# Fitting an antibody to a greasy patch with an acidic edge

How does an antibody cover oily side chains without stranding the charges beside them? This site on a DUF433 domain-containing protein sets F46 and L50 near H53 and the acidic E59, E62 and E63. Burying hydrocarbon usually pays, while burying a carboxylate without a partner is costly.

Target: MARRSCYAEAVEETMTDQSLLERITAQAEIMDGKPVVRGTRLTVPFLLGLLAHGATVDEILEEYEGLTREDIQACLLFASRSLEQTSFLPSVREAI

Starting antibody Fv: VH: EVQLLESGGDLIQPGGSLRLSCAASGVTLKGRFMSWVRQAPGKGLEWVSIIYKNDKTYYADSVKGRFTISRDNSKNTLYLQMHSLRAEDTAVYYCARGLIPFVLHVWGKGTTVTVSS VL: DIVMTQSPSFLSASVGDRVTITCRASQGNEFLTAWYQQKPGKAPKLLIQAADILRSGVPSRFSGSGSGTEFTLTISSLQPEDFATYYCQQGYGGLGTFGQGTKVEIK

Co-folded model of the target and the binder:
């Protein structure tokens, strides 16, 4: 059945993404529950904000010893997944 | 280990010229945000100049037209060329490196400029 | 352009005290905020950026909070090595601006 084959492919892709997403944790006692890179107090919005303000991945890794390229990839994936789960309610103000 | 070391501070008369240098080790200065910040004796910090990754430069109003920030990538060195020095330019001058504009992650030890008759 | 007000300018405290320093900016971007510590004869040191992100190696008794226009530095239990001058900073606009500083002295 085509549905069973699609599910198997989705599970494999999800497990690969899952290994990256496991690098991101959110615990109430750490940064008020904001998502952070596991074992750090560096939040996903902070690391992505560095990129947005002109830092390269290599520069971030030089400045924050212990971070890996995969940690930054995990931040990007986490943000992408969070946007997929966000409900968009179009605003009359935004539409006009 | 990233280190910044300023040099070129001196005692100089008003109207004089001076060039400060900041040698970097452990990182290249090419394509980085670099700044000069000064501190007059007993006073707070004042942002003097910044050079962006694309080599755009910005200056505090108090030094515009008199100071020029630049870098020499072959020597891995940041410069502050100062002209028409005034007594109020007397300060310790720090060079500093940022990962993004304005936030200064690494600071040098400073070099002292004294402008006095 | 940007008006920065840091309060208090001077603070006398004892070891173990909780201290709070506040910075207000006329305009601001939370991401471009920072707090620096400076000891006599030394260069400033970055403690906190983006309101609440501690620099690696900064003791956990330091914390930050707030927005781009009003943000605070808190030391939960003052230690002897924390007697220093503290500067806030905002990067809104074309050039960064420092607060005037808060000198923290032993009572």
């Amino acid at each position: 059945m085509a549905r069973r084959s699609c599910y198997a492919e989705a599970v494999e892709e999800t497990m690969t993404d899952q290994s990256l997403l496991e690098r991101i944790t959110a615990q109430a006692e750490i940064m008020d529950g904001k998502p952070v890179v596991r074992g750090t107090r560096l939040t996903v919005p902070f690391l992505l904000g560095l990129l947005a303000h002109g830092a390269t991945v290599d520069e971030i890794l030089e400045e924050y010893e212990g971070l890996t390229r995969e940690d930054i990839q995990a931040c990007l994936l986490f943000a992408s997944r969070s946007l997929e789960q966000t409900s968009f309610l179009p605003s009359v103000r935004e539409a006009i | 280990e990233v280190q910044l070391l300023e040099s070129g501070g001196d005692l100089i008369q008003p109207g004089g010229s001076l060039r400060l240098s900041c040698a970097a080790s452990g990182v290249t200065l090419k394509g980085r945000f670099m700044s000069w910040v000064r501190q007059a004796p007993g006073k707070g910090l004042e942002w003097v100049s910044i050079i962006y990754k694309n080599d755009k430069t910005y200056y505090a109003d108090s030094v515009k037209g008199r100071f020029t920030i630049s870098r020499d990538n072959s020597k891995n060195t940041l410069y502050l060329q100062m002209h028409s020095l005034r007594a109020e330019d007397t300060a310790v001058y720090y060079c500093a490196r940022g990962l993004i504009p304005f936030v200064l992650h690494v600071w040098g030890k400073g070099t002292t400029v004294t402008v006095s008759s | 352009d940007i008006v920065m007000t840091q309060s208090p300018s001077f603070l006398s405290a004892s070891v173990g005290d909780r201290v709070t320093i506040t910075c207000r900016a006329s305009q601001g971007n939370e991401f471009l905020t920072a707090w620096y510590q400076q000891k006599p004869g030394k260069a400033p040191k970055l403690l906190i950026q983006a309101a609440d992100i501690l620099r690696s190696g900064v003791p956990s008794r330091f914390s930050g909070s707030g927005s781009g226009t009003e943000f605070t530095l808190t030391i939960s239990s003052l230690q002897p090595e924390d007697f220093a001058t503290y500067y806030c900073q905002q990067g809104y606009g074309g050039l960064g601006t420092f607060g005037q500083g808060t000198k923290v002295e032993i009572k």

Every structure and outcome here is computed rather than measured, with each model judged at its interface. Numbering runs sequentially along each chain, not by an antibody scheme. Each mutant is built on the running best and compared with it.

## Heavy I to W at position 100

What does a larger side chain do in CDR-H3?

Prediction: The mutant ranks lower. Tryptophan rests against target L50 and H53, as isoleucine does, and heavy H105 gains a hydrogen bond to target Y64. The contacts don't explain the decline, though the extra bulk may fit awkwardly.

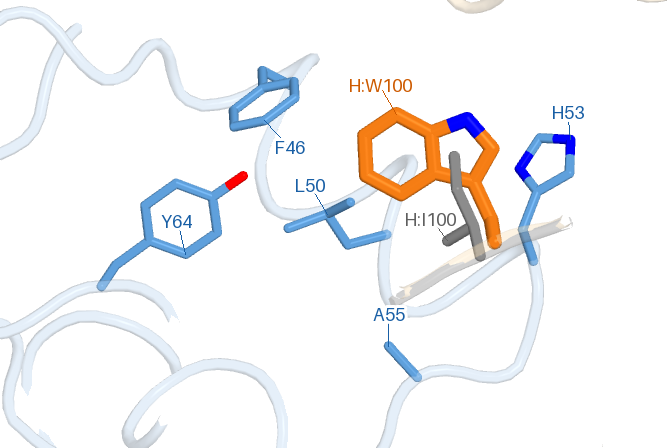
Heavy I to W at position 100 near target L50 and H53, with the old side chain gray, the new one orange and target residues blue. These views use one predicted model apiece and draw its polar contacts as dashes; the discussion ignores those that don't recur across predictions.

## Heavy L to S at position 99; light N to Y at 29, R to Y at 55

How do three hydroxyl-bearing residues fare?

Prediction: Binding is modelled as far weaker, with no reliable pose. In the running best, heavy L99 nestles among target L50, A55, E59, I60 and E63, light R55 pairs with target E63, and light N29 grazes target H53. Serine has little hydrocarbon to bury and tyrosine lacks arginine's charge, so either loss could matter.

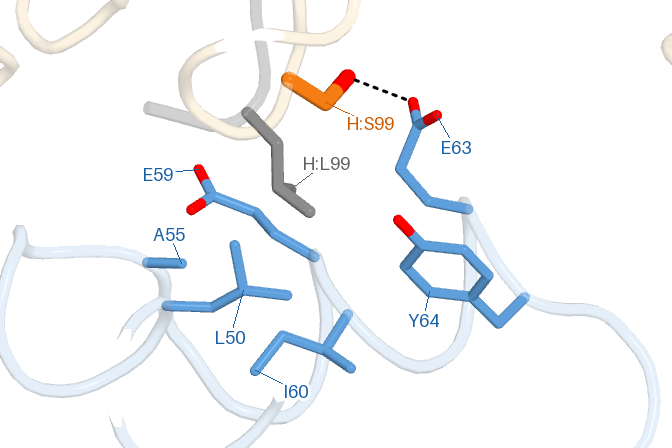
Heavy L to S at position 99, with target L50, A55, I60 and E63.

## Heavy L to V at position 99; light L to P at 32, Q to R at 49, I to E at 53

What follows from changing both chains around the oily patch?

Prediction: This mutant ranks far lower, and its placement is uncertain. Valine shortens heavy 99, while charges replace light Q49 and I53, which both lie against target F46. Proline may also distort CDR-L1. No single mutation can be blamed.

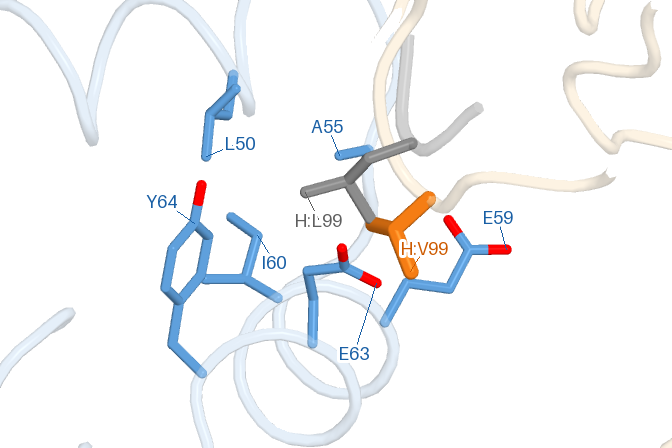
Heavy L to V at position 99, with target L50, A55 and I60.

## Heavy H to T at position 105

How does a small hydroxyl compare with a ring in CDR-H3?

Prediction: The mutation is predicted to be beneficial, and T105 joins the running best. Histidine only leans on target E63, whereas threonine hydrogen-bonds to it. A short donor probably suits this carboxylate better.

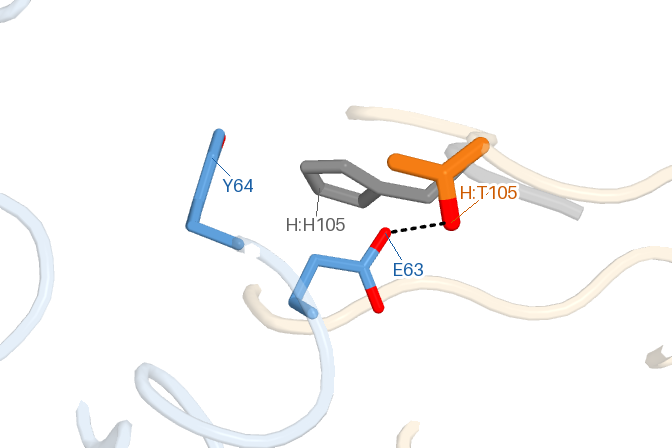
Heavy H to T at position 105, with target E63 and Y64.

## Heavy L to P at position 99; light F to L at 31, I to V at 53, R to G at 55

What happens when four side chains shrink?

Prediction: They are predicted to destabilize the complex greatly. Heavy P99 touches only target E63, light L31 loses target F46 and L50, and light G55 gives up the salt bridge to E63. Light V53 still meets F46, but much of the oily surface loses its partners.

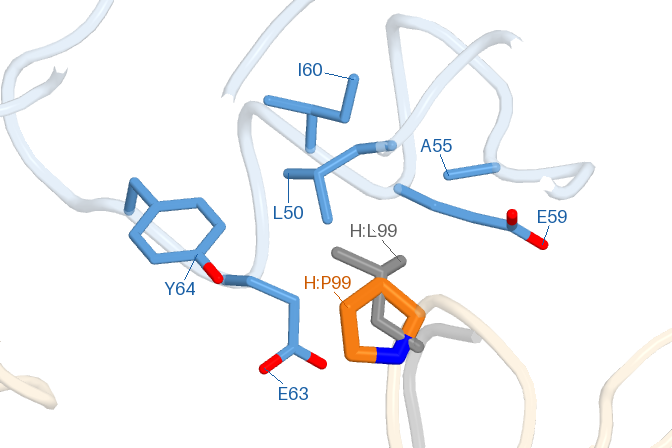
Heavy L to P at position 99, with target L50, I60 and E63.

## Heavy F to H at position 33, K to Q at 56; light N to D at 29, G to S at 93

What do polar substitutions across four loops do?

Prediction: The mutant ranks higher, and all four carry forward. Light D29 now brushes target H53, heavy 33 stops doing so, and the other two make no lasting contact. Heavy R32 shifts a salt bridge from target E59 to E63. These small changes don't clearly account for the gain.

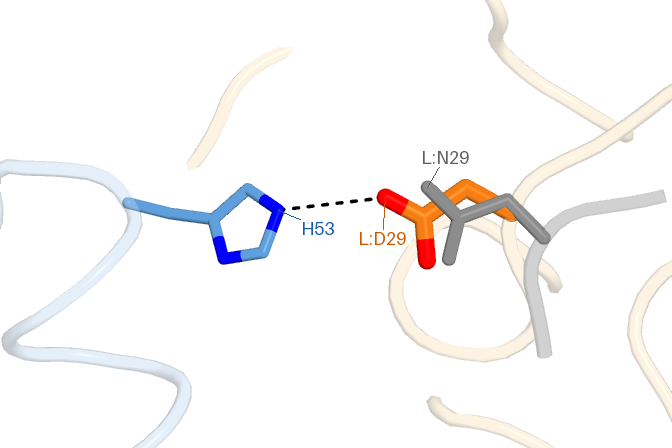
Light N to D at position 29, with target H53.

## Heavy L to E at position 99, P to L at 101; light D to N at 29, A to Y at 50

How does an acid in CDR-H3 fare alongside larger side chains?

Prediction: Predicted binding is far weaker. Heavy E99 hydrogen-bonds to target Y64 but sits near target E63, where like charges probably repel. Heavy L101 reaches target L50 and H53, and light Y50 stays on target F46. However, light F31 loses target F46 and G49, and heavy R32 loses its bridge to E63.

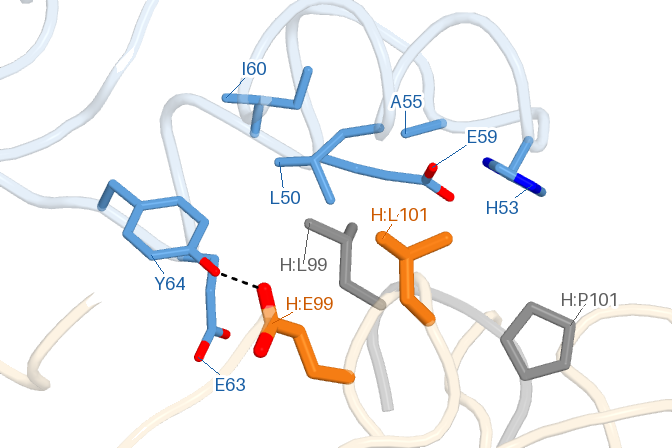
Heavy L to E at position 99 and P to L at 101, with target L50, H53, E63 and Y64.

## Light F to L at position 31

What does trading a ring for a branched chain do in CDR-L1?

Prediction: This mutant is predicted to bind worse. Phenylalanine spans target F46, G49, L50 and H53, while leucine keeps only G49 and H53, although light L32 also settles against H53. The broad ring seems necessary to cover this helix face.

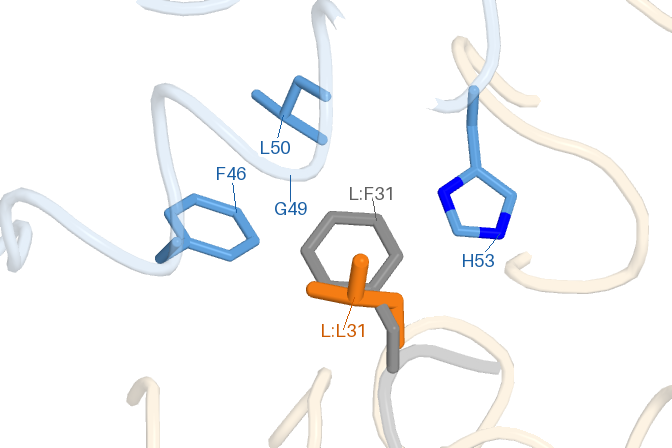
Light F to L at position 31, with target F46, G49, L50 and H53.

## Heavy L to N at position 99; light Q to P at 49, I to L at 53, R to K at 55

What comes of an amide in CDR-H3 and changes around CDR-L2?

Prediction: The mutant ranks far lower and docks differently. Heavy N99 leaves the hydrophobic residues for target E62 and E63, hydrogen-bonding to the latter. Light 49 and 53 both come off target F46. Light K55 keeps the bridge to E63, but polar contacts apparently cannot replace the lost packing.

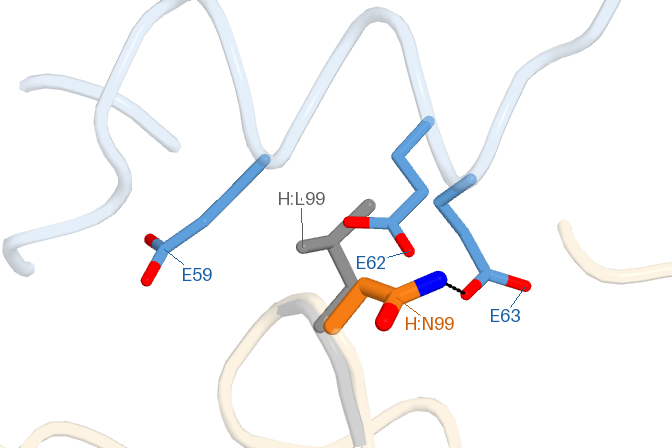
Heavy L to N at position 99 in overlaid poses, with target E59, E62 and E63.

## Heavy R to S at position 97, L to P at 99, P to Y at 101; light I to F at 53

How does a reworked CDR-H3 behave?

Prediction: Modelled binding is much weaker, and the pose shifts. Heavy R32, S97 and T105 no longer bond to target E63. Heavy P99 touches only target E62 and E63, and light F53 moves from target F46 to L42 and Y64. Both packing and charge pairing suffer.

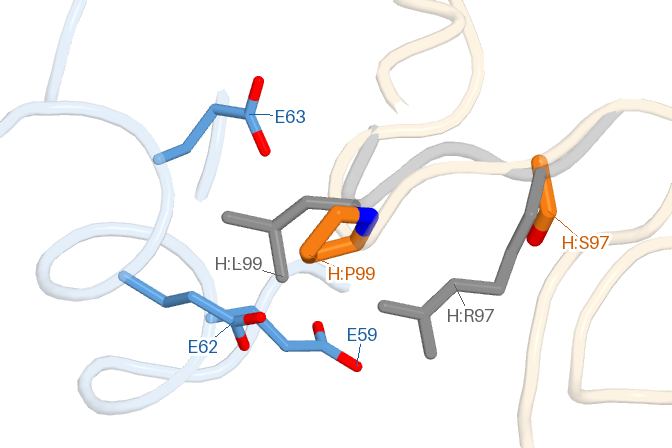
Heavy L to P at position 99 and R to S at 97 in overlaid poses, with target E59, E62 and E63.

## Heavy N to D at position 54

What does a negative charge do in CDR-H2?

Prediction: The mutation is predicted to be about neutral, so the running best keeps asparagine. Neither residue steadily touches the target, which probably explains the indifference.

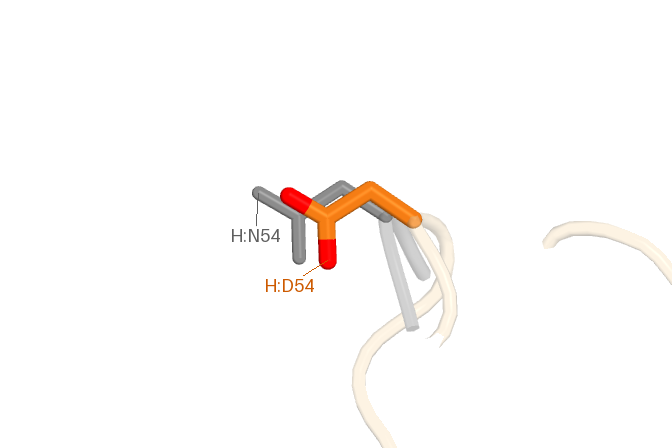
Heavy N to D at position 54, with no target residue near enough to draw.

## Heavy V to E at position 27, L to K at 99; light L to D at 32

What happens when three hydrophobic residues become charged?

Prediction: The mutant ranks far lower, with no dependable pose. Heavy 27 previously skims target E62, an unpromising neighbor for another acid, and light 32 skims target H53. Lysine at heavy 99 would bring charge into a partly oily hollow.

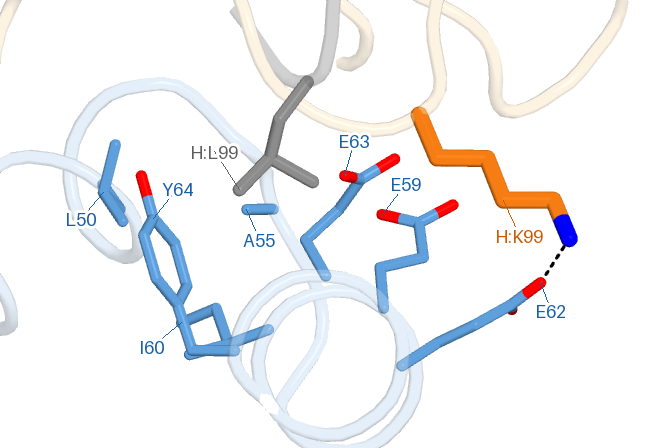
Heavy L to K at position 99, with target L50, I60, E59 and E63.

## Heavy G to A at position 31, K to N at 53, L to R at 99; light D to N at 29

What does moving a positive charge between loops do?

Prediction: The combination is predicted to be strongly deleterious, and the docking is unresolved. Besides losing heavy L99, it removes heavy K53, which bridges to target E59 and hydrogen-bonds to the backbone of target G54. Either loss could contribute.

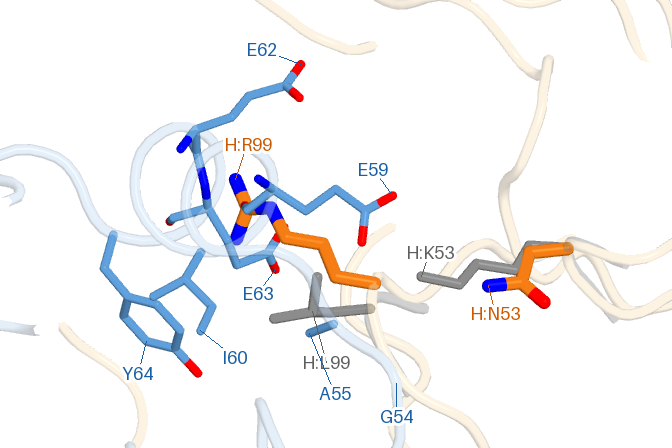
Heavy L to R at position 99 and K to N at 53 in overlaid poses, with target G54, E59 and E63.

## Heavy I to V at position 100, L to M at 104; light E to S at 30

How do two hydrophobic swaps and one less acid fare?

Prediction: This mutant is predicted to bind better and becomes the running best. Heavy V100 only grazes target L50 and H53, and the other two positions have no steady target contact. Less crowding or less negative charge might help, but the contacts don't settle it.

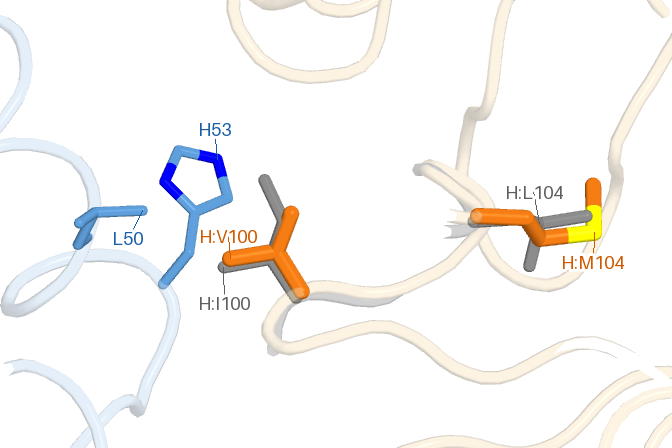
Heavy I to V at position 100 and L to M at 104, with target L50 and H53.

## Heavy T to V at position 28, R to Y at 32, V to Y at 100

What do two more aromatic rings bring?

Prediction: The mutant ranks far lower. Heavy Y100 covers target F46, G49, L50 and H53, apparently displacing light F31 from all but H53. Heavy Y32 forfeits arginine's bridges to target E62 and E63 and its hydrogen bond to the E59 backbone. Either could explain the drop.

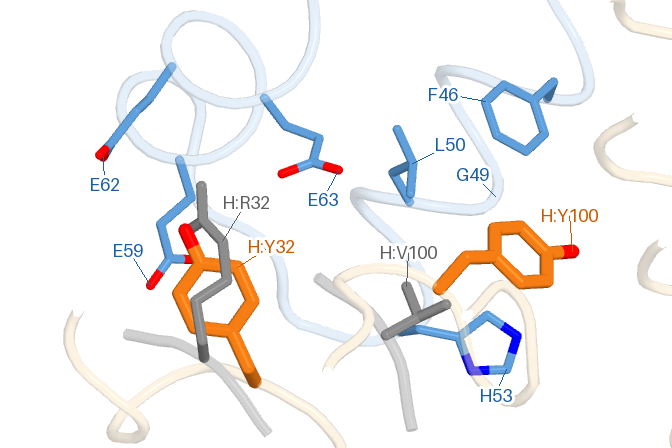
Heavy V to Y at position 100 and R to Y at 32, with target F46, L50, E62 and E63.

## Heavy K to R at position 53; light D to N at 29, L to E at 32, R to S at 55

How does this reshuffling of charges fare?

Prediction: Predicted binding is weaker. Heavy R53 preserves lysine's bonds to target G54 and E59, so the light chain is the likelier cause. There, position 29 loses a hydrogen bond to target H53, position 32 stops touching H53, and position 55 loses its bridge to target E63.

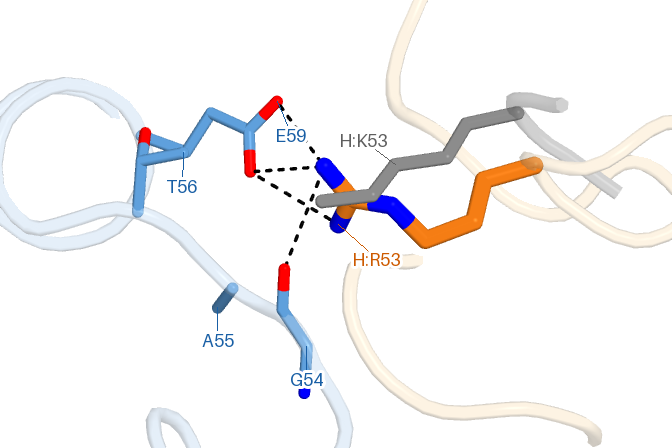
Heavy K to R at position 53, with target G54 and E59.

## Heavy L to R at position 99

What does arginine do here on its own?

Prediction: It is predicted to destabilize the complex severely, leaving no trustworthy pose. Despite the nearby acids, this position seems to need leucine's fit against target L50, A55 and I60. Arginine alone is enough for a large drop.

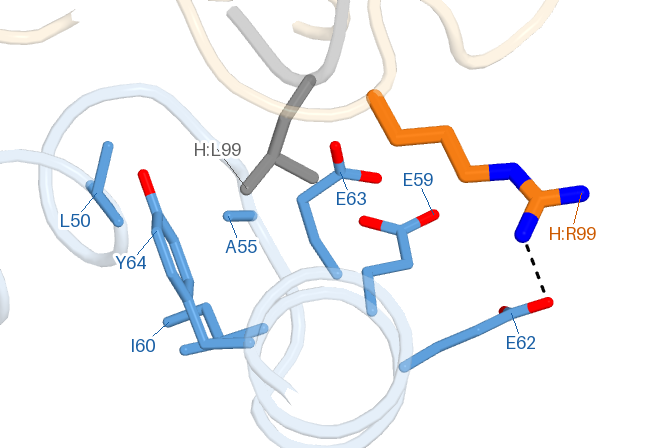
Heavy L to R at position 99, with target L50, A55, I60 and E63.

## Heavy R to H at position 32, K to Y at 53; light Q to R at 49, R to K at 55

What happens when the basic residues are redistributed?

Prediction: This mutant ranks far lower and cannot be placed with confidence. Histidine and tyrosine are probably poor replacements for the heavy chain's bridges to target E59, E62 and E63. Light R49 also introduces charge where glutamine meets target F46.

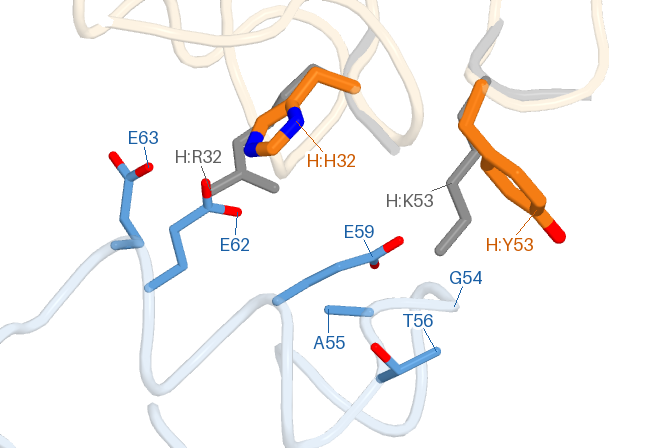
Heavy K to Y at position 53 and R to H at 32 in overlaid poses, with target G54, E59, E62 and E63.

## What this target wants

The overall best carries heavy H33, Q56, V100, M104 and T105 with light D29, S30 and S93. It ranks far higher than the start, and its predicted interface is confident. Only T105 was tested alone.

Final antibody: VH: EVQLLESGGDLIQPGGSLRLSCAASGVTLKGRHMSWVRQAPGKGLEWVSIIYKNDQTYYADSVKGRFTISRDNSKNTLYLQMHSLRAEDTAVYYCARGLVPFVMTVWGKGTTVTVSS VL: DIVMTQSPSFLSASVGDRVTITCRASQGDSFLTAWYQQKPGKAPKLLIQAADILRSGVPSRFSGSGSGTEFTLTISSLQPEDFATYYCQQGYSGLGTFGQGTKVEIK

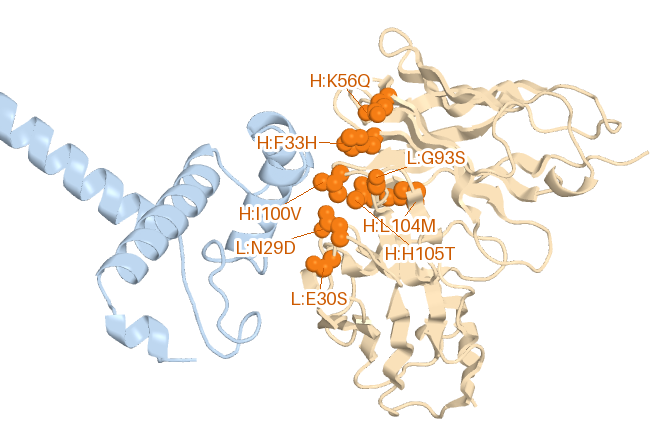
The final complex, with the target pale blue, the antibody pale orange and side chains changed from the start as orange spheres.

For the oily patch, the predictions favor leucine at heavy 99 against target L50, A55 and I60, and phenylalanine at light 31 across target F46 to H53. Every mutant replacing heavy L99 ranks far lower, though only arginine was isolated. Uncharged light Q49, A50 and I53 surround target F46, and heavy 100 seems best kept compact.

For the acidic edge, they favor positive side chains at heavy 32, 53 and 97 and light 55, plus a small hydrogen-bond donor at heavy 105. In the final model, light D29 and L32 meet target H53, and light D52 pairs with target K34.

They disfavor charge at heavy 99, bulky rings at heavy 100, shrinking light F31, and combinations that strip the target's glutamates of their partners.